User: The target is pyridoxamine 5'-phosphate oxidase from Actinopolymorpha.

Target sequence: MSHNQQAVELSQAECLHLLNETFTGRVVHTHNALPEVEPVAYVMVGTSAVVRTAPGSSLANTLDQTIVAFEVDSVSSDLCDGWTVTGVGSAVLVTDPCRYLAGHSLPPAWKDGDETSAFVRIRLQLVHGRRLTTRPATVPAGADGVETAPAAWLWTELP

Starting minibinder sequence: SRRDEEFLEAARRLARANLQYVRAQGEGVSTKMLRRIVRDLKQVIEAIRKRFPDSPLGRRVVRFAEAVAREAERRLAR

Co-folded model of the target and the binder:
């Protein structure tokens, strides 16, 4: 009988490829002395994730000059396959967004952008990821709390 | 509770990101950034201790965050 999930480590190239095919993710950062997770829209520019912040949001200033984790994942519509990619890097406010973004392929909505929007560039200095494959559901492992769940992100990677 | 676990998970991910950054940058991490890391992690540790004093998961996250903060502090003392 197969277990529920297996995780296969993704190469750097596979991680960057998946990040280029996805346009929403999450930023993990500190705000007012508390850890926060913020959903963001982004595009890849080289090895950087460029994040558009909501109009009127203080998020861009909060992220500027900080270290963040940048996380993206996807699950297939049948819930049998998925992947996660985490990047780590420094976030910097884009000081001339029109000039910076003019030389890059961007979503059309960003080019029409509200001038109150700000952009943050996250230089991804590390990326790592995993592909997850669910075994057939006929195994009753879920009833017993399967230890092979992807909780590895939570506690098994670090001391 | 679910909210407790989400807070602790976010704290762990934050501490991990800071450790990975410090290790990847090596001696290139600025003093300003190291001080920011120490400040942020100590604040998160304090928040966990106040909000989750009896949580085994909270204690594990605190231990990890403390180790990262100590690494940054050692580099500041050079």
């Amino acid at each position: 009988m197969s277990h529920n999930q297996q995780a296969v480590e993704l190469s750097q190239a596979e991680c960057l490829h998946l990040l280029n095919e996805t346009f929403t993710g999450r930023v993990v950062h500190t705000h007012n002395a508390l850890p926060e997770v913020e959903p963001v829209a982004y595009v890849m520019v080289g090895t950087s994730a460029v994040v558009r912040t909501a109009p009127g949001s203080s998020l861009a200033n909060t992220l500027d000059q900080t270290i963040v984790a940048f996380e993206v994942d996807s699950v297939s519509s049948d819930l049998c396959d998925g992947w996660t990619v985490t990047g780590v890097g420094s976030a910097v406010l884009v000081t001339d967004p029109c000039r910076y973004l003019a030389g890059h392929s961007l979503p059309p909505a960003w080019k029409d952008g509200d001038e109150t929007s700000a952009f943050v560039r996250i230089r991804l200095q590390l990326v790592h990821g995993r592909r997850l494959t669910t075994r057939p559901a006929t195994v009753p492992a879920g009833a017993d709390g399967v230890e092979t769940a992807p909780a590895a992100w939570l506690w098994t990677e670090l001391p | 509770s679910r909210r407790d676990e989400e807070f602790l998970e976010a704290a762990r991910r934050l501490a991990r990101a800071n450790l990975q950054y410090v290790r990847a940058q090596g001696e290139g991490v600025s003093t300003k950034m190291l001080r920011r890391i120490v400040r942020d992690l100590k604040q998160v540790i304090e928040a966990i201790r106040k909000r989750f004093p009896d949580s085994p998961l909270g204690r594990r996250v605190v231990r990890f965050a403390e180790a990262v903060a100590r690494e940054a502090e050692r580099r500041l003392a050079r």

Model: Every structure and every change in binding described here is a computer prediction, not a laboratory measurement.

User: How does A24P, in the binder's first helix, compare with the starting design?

Model: It scores far below the start, which remains the baseline, meaning the best design so far. A24 rests against the target's L126, whereas the mutant cannot be placed reliably on the target. Proline lacks a backbone amide hydrogen and probably distorts this helix.

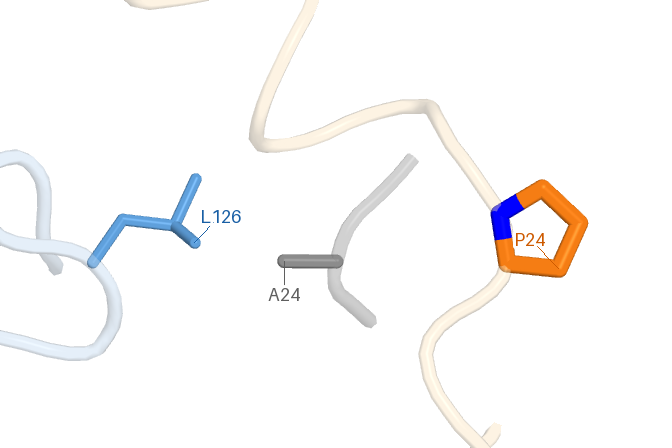
A24P is overlaid on the earlier pose near target L126, with the old side chain gray, the new one orange and target residues blue. The close-ups each come from a single predicted structure, whose polar contacts are dashed; the text counts only contacts that most of the models share.

User: What about R13N, in the same helix?

Model: That scores below the baseline. R13 lies against the target's V28 and forms a salt bridge with its E71, despite the like charge of target R26 nearby. The mutant has no dependable pose. Short, neutral asparagine presumably cannot replace arginine's reach or charge.

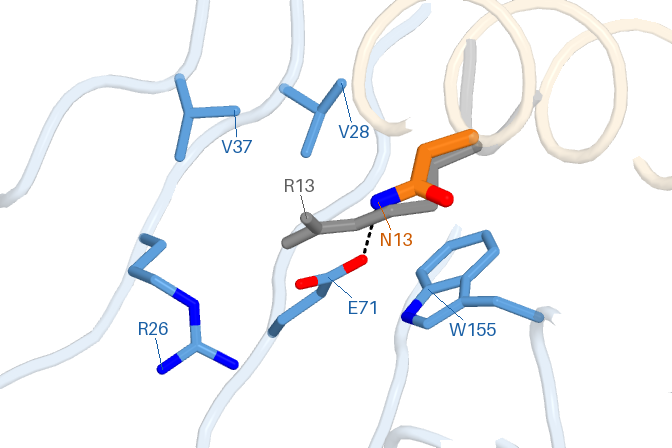
R13N is shown with target R26, V28 and E71.

User: And A24H?

Model: It scores above the baseline and replaces it. H24 keeps alanine's contact with target L126 and adds a hydrogen bond to the backbone of target Q125. Binder Q20 leaves target V88 and binder Y21 leaves Q125, but a ring that can both pack and hydrogen-bond seems to outweigh those losses.

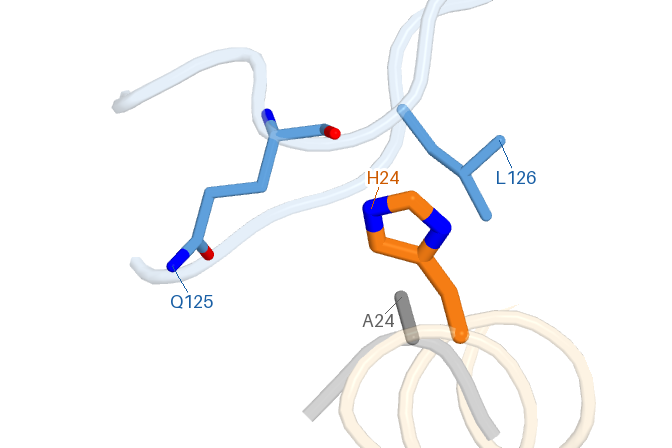
A24H is shown with target Q125 and L126.

User: What happens with R13H and L14M together?

Model: This mutant scores far below the baseline. R13 paired with target E71 and L14 touched target H29, but now no trustworthy pose emerges. Histidine is shorter than arginine and mostly uncharged, so losing the salt bridge is a plausible cause, though either mutation could contribute.

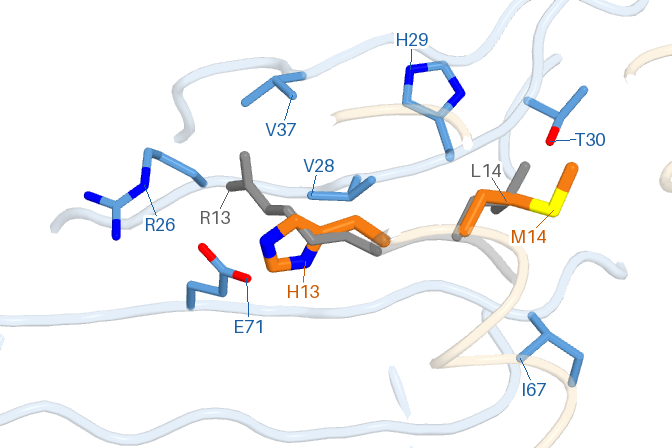
R13H and L14M are shown with target R26, V28, H29 and E71.

User: How does V44M, in the second helix, fare?

Model: It scores above the baseline and is carried forward with A24H. Both valine and methionine touch target P35, and binder L14 now also meets target V28 and P35. The longer, flexible methionine may let the two helices settle more snugly around that proline.

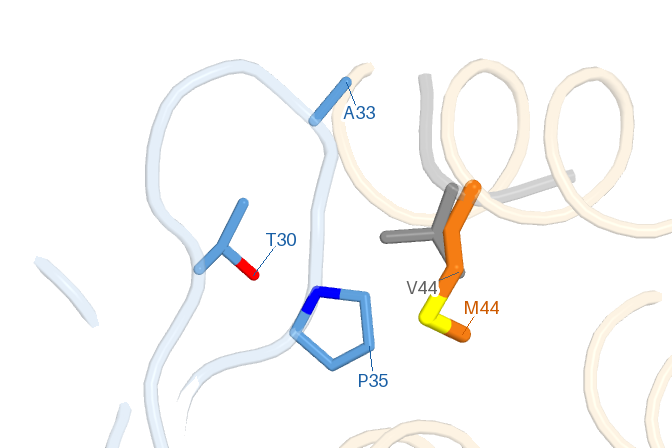
V44M is shown with target T30, A33 and P35.

User: And A47L, a turn further along?

Model: The mutant scores below the baseline. Alanine only grazes target L34, while leucine packs against it. That looks like a reasonable hydrophobic pairing, so the contacts do not explain the drop.

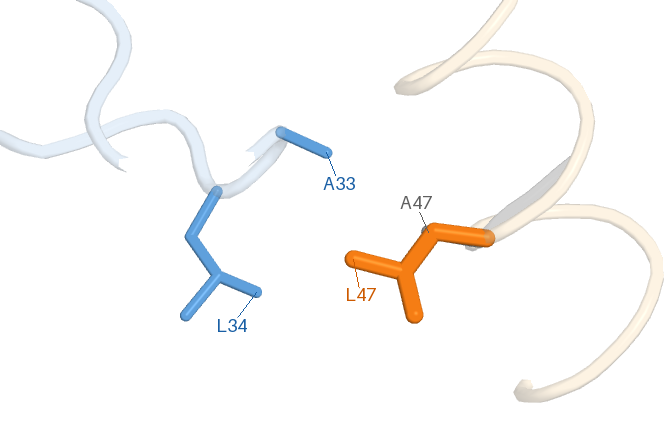
A47L is shown with target A33 and L34.

User: What does A10P do in the first helix?

Model: It scores about level with the baseline and is not kept. P10 retains alanine's contact with target P35 and adds V37, while binder R12 loses target W155 and binder L14 loses P35. The gain may offset the losses, and proline is evidently better tolerated here than at position 24.

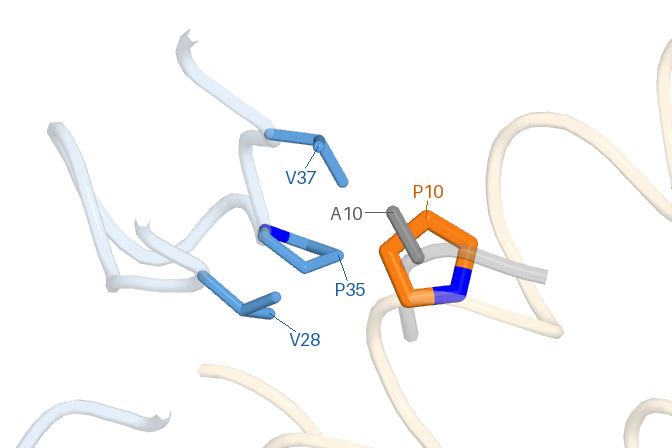
A10P is shown with target V28, P35 and V37.

User: What about L14M alone?

Model: It scores below the baseline. Leucine touches target V28, H29 and P35, whereas methionine holds V28 and H29 but misses P35. An unbranched chain may fill this space less well. Position 14 could therefore have contributed to the earlier double mutant's drop.

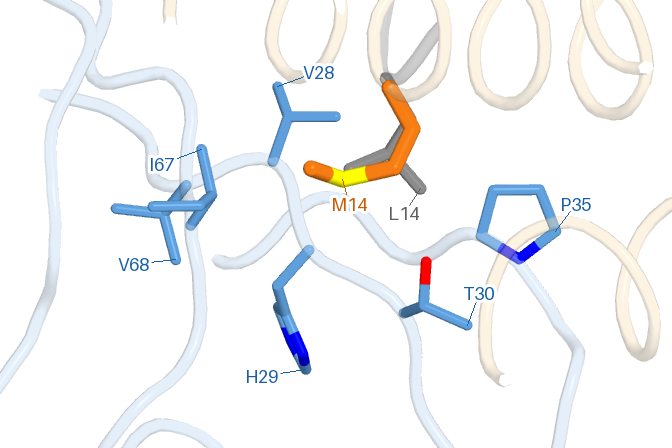
L14M is shown with target V28, H29 and P35.

User: And L14V?

Model: This one scores above the baseline, so L14V joins A24H and V44M. Valine keeps target H29 and P35 and trades V28 for T30. Elsewhere, binder R12 loses target W155 and binder F64 loses target L158. A compact, branched side chain seems to suit this spot better than either leucine or methionine.

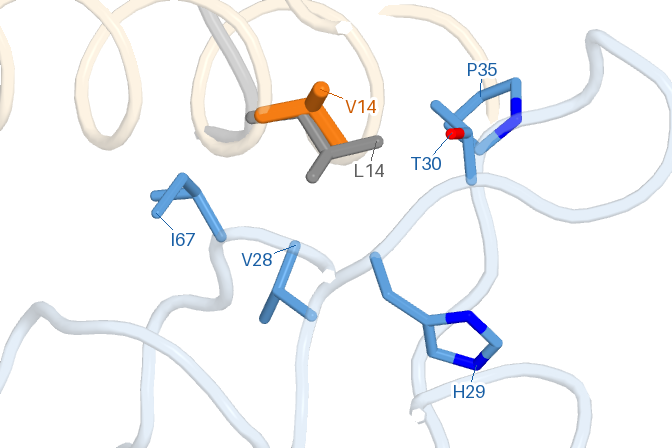
L14V is shown with target V28, H29, T30 and P35.

User: How do A11L and Y21K do as a pair?

Model: They score far below the baseline. A11 sat against target P35, and Y21 against target I67 and G89, but the mutant's placement is uncertain. Leucine might crowd the proline, and lysine puts a charge where an aromatic ring lay on a nonpolar surface. Their effects cannot be separated.

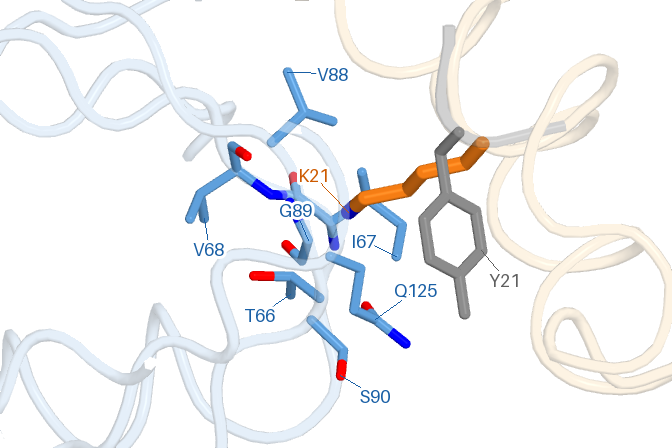
Y21K is overlaid on the earlier pose near target I67, V88 and G89.

User: What about Q25E, late in the first helix?

Model: It scores below the baseline. Glutamine just brushes target Q125, and glutamate makes no lasting target contact. Binder G28 gains a backbone hydrogen bond to Q125 and binder M33 reaches target T66, but binder N18 loses target I67 and binder Y21 loses target G89. That rearrangement may be the cost.

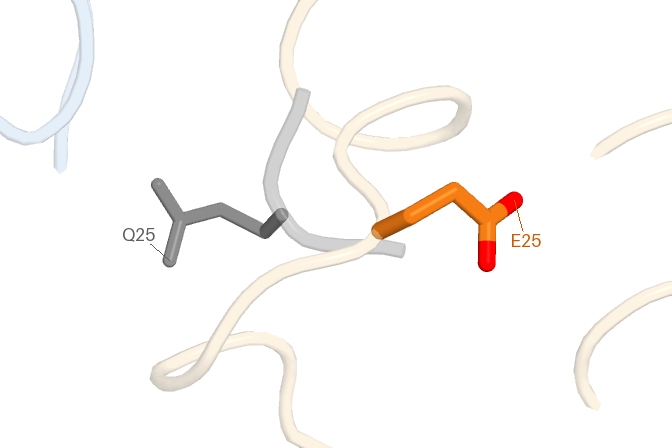
Q25E is shown with the old binder overlaid on the new pose and no target residue close enough to draw.

User: And the same substitution in the second helix, Q43E?

Model: The mutant scores roughly even with the baseline, so Q43 stays. Both side chains lie against target A33. Their shapes are similar, and the added charge appears to matter little here.

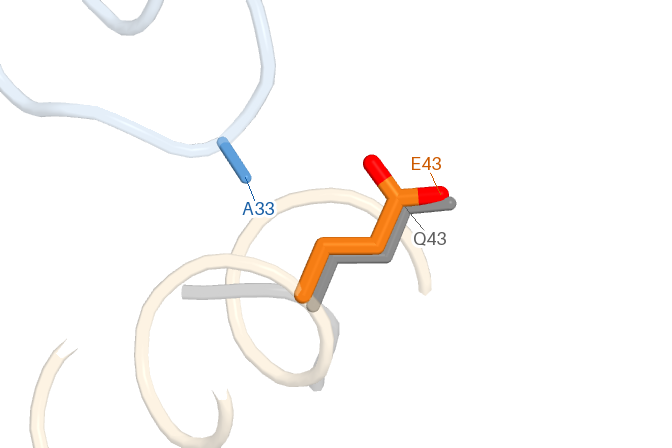
Q43E is shown with target A33.

User: What does N18S do, midway along the first helix?

Model: It scores far below the baseline. Asparagine touches target I67, while the shorter serine has no stable target contact. As with Q25E, binder Y21 loses target G89 and binder G28 gains a backbone hydrogen bond to target Q125. Asparagine may help seat this stretch of helix, though the contacts hardly explain so large a drop.

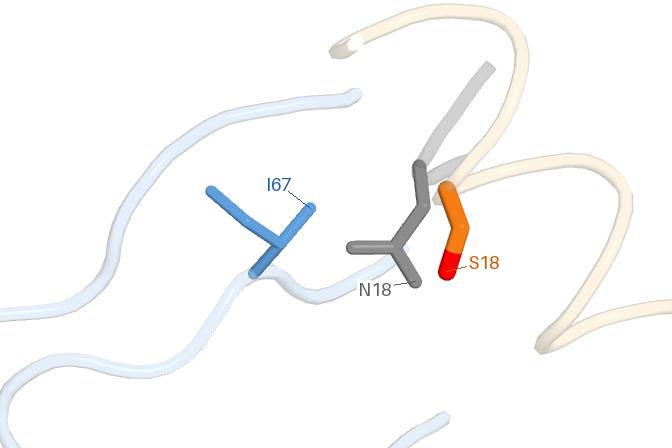
N18S is shown with target I67.

User: And N18E?

Model: That scores below the baseline, though less severely. Glutamate also fails to hold target I67, and binder I37 loses I67 while binder V14 loses target T30. Since both a smaller and a longer, charged replacement do worse, asparagine's particular size and neutral amide probably matter.

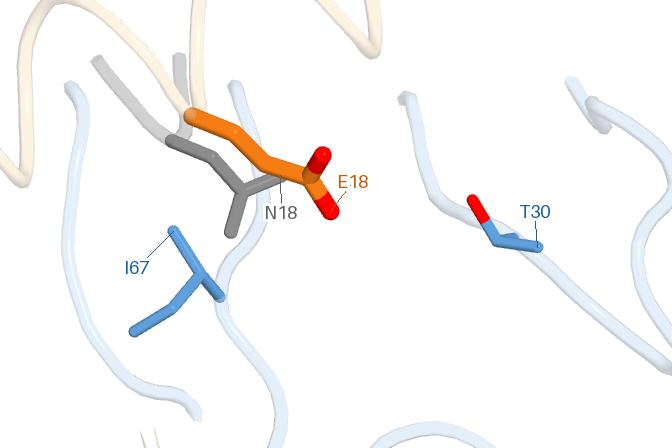
N18E is shown with target T30 and I67.

User: How about F7Y with Q20A, both in the first helix?

Model: Together they score below the baseline. Y7 touches target L34 and P35 just as phenylalanine did, but A20 only skims target L126, which glutamine packed against. Binder F64 regains target L158, and binder N18 loses target I67. Shortening position 20 is a plausible cause, but the new hydroxyl at 7 cannot be ruled out.

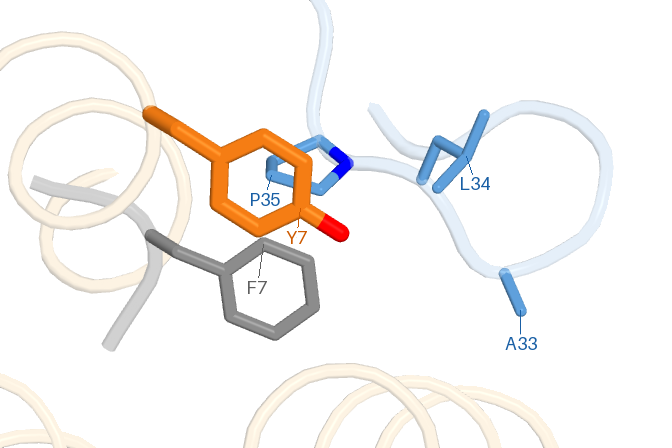
F7Y is shown with target A33, L34 and P35.

User: What happens with Y21L?

Model: It scores far below the baseline. Tyrosine spans target I67 and G89, and with leucine the model finds no convincing pose. Hydrophobicity alone is apparently insufficient. A broad, flat ring probably suits the backbone exposed at glycine, which would also fit the result for the mutant containing Y21K.

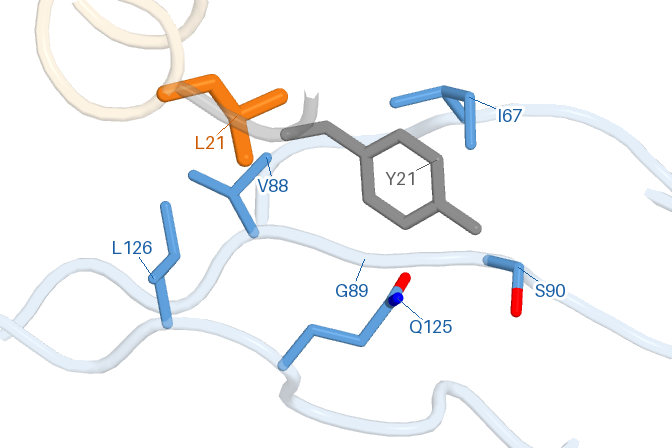
Y21L is shown with target I67, V88 and G89.

User: And A10L?

Model: The mutant scores below the baseline. Alanine touches only target P35, while leucine also reaches V28, E36 and V37. More contact need not mean a better fit: since compact proline is tolerated here, leucine's bulk may hinder the helix's approach.

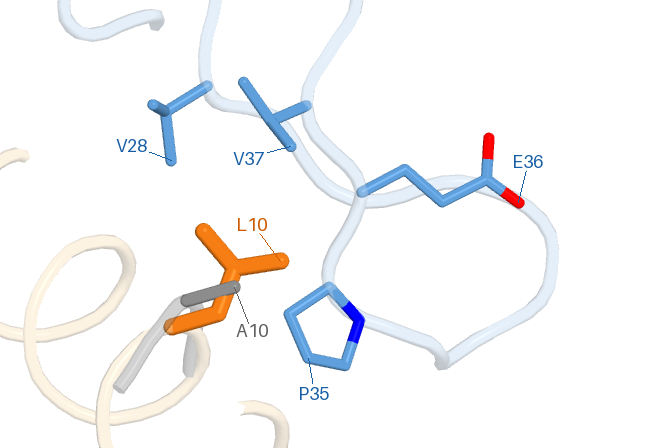
A10L is shown with target V28, P35, E36 and V37.

User: What about K32Y in the second helix with F64W in the third?

Model: The pair scores below the baseline. Neither original residue has a persistent target contact there. Y32 now meets target Q65, W64 meets target L158, and binder M33 gains target T66. These additions leave the decline unexplained, and neither mutation can be singled out.

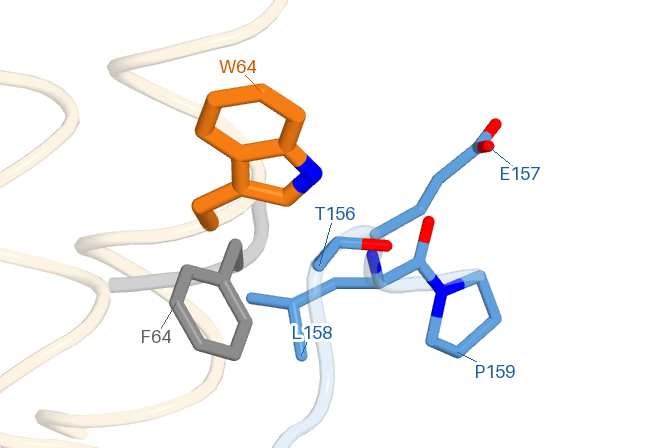
F64W is shown with target E157, L158 and P159.

User: And E9S with Q20E, in the first helix?

Model: This mutant scores above the baseline and takes its place. Position 9 has no consistent target contact before or after. E20 keeps glutamine's contact with target L126, and also packs against and hydrogen-bonds to target H128. Binder R51 gains target L34, while binder N18 and I37 lose target I67. A carboxylate is a good partner for histidine, making Q20E the likelier contributor, but neither mutation is tested alone.

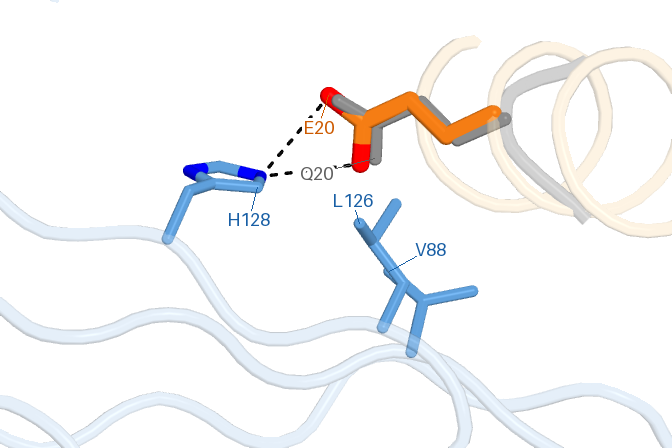
Q20E is shown with target V88, L126 and H128.

User: Which design is best overall?

Model: The one carrying E9S, L14V, Q20E, A24H and V44M. It scores far above the start, and its interface is predicted with confidence.

Final sequence: SRRDEEFLSAARRVARANLEYVRHQGEGVSTKMLRRIVRDLKQMIEAIRKRFPDSPLGRRVVRFAEAVAREAERRLAR

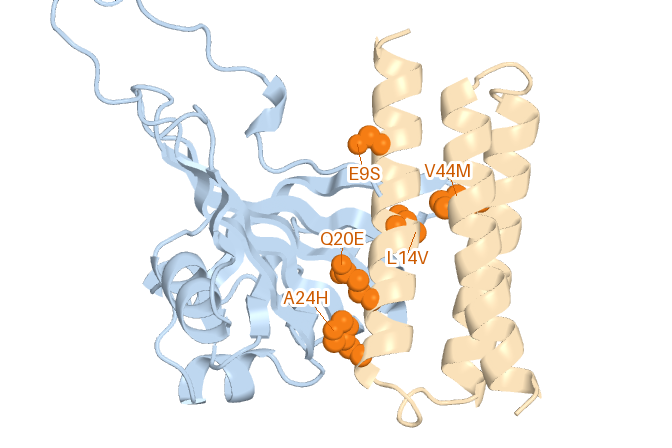
The final complex has the target in pale blue, the binder in pale orange and the side chains that differ from the start as orange spheres.

User: What does this target want from a binder?

Model: The predictions favor a helix laid across the target's strands, with a second helix helping to enclose the loop at target L34 and P35. Binder F7, A10, A11, V14 and M44 surround that proline. They suggest nonpolar side chains of the right size: small at 10, compact and branched at 14, and longer and flexible at 44.

Along the strands, the predictions favor arginine at binder position 13 for its salt bridge with target E71, and tyrosine's ring at 21 over target I67 and G89. Binder A17 sits against target A69 and V88, and binder M33 against I67, though neither is varied. Asparagine is preferred at 18, even though its I67 contact is absent from the final model.

Near target L126, side chains that can both pack and hydrogen-bond appear to help: histidine at binder position 24 and probably glutamate at 20, facing target H128. The final model keeps H24's packing but not its earlier hydrogen bond.

The predictions argue against proline at binder position 24, glutamate at 25, and the tested replacements for R13, N18 and Y21. They also discourage bulk added merely for contact, since leucine at 10 or 47 and the larger aromatic pair at 32 and 64 all touch more of the target yet score below their baselines.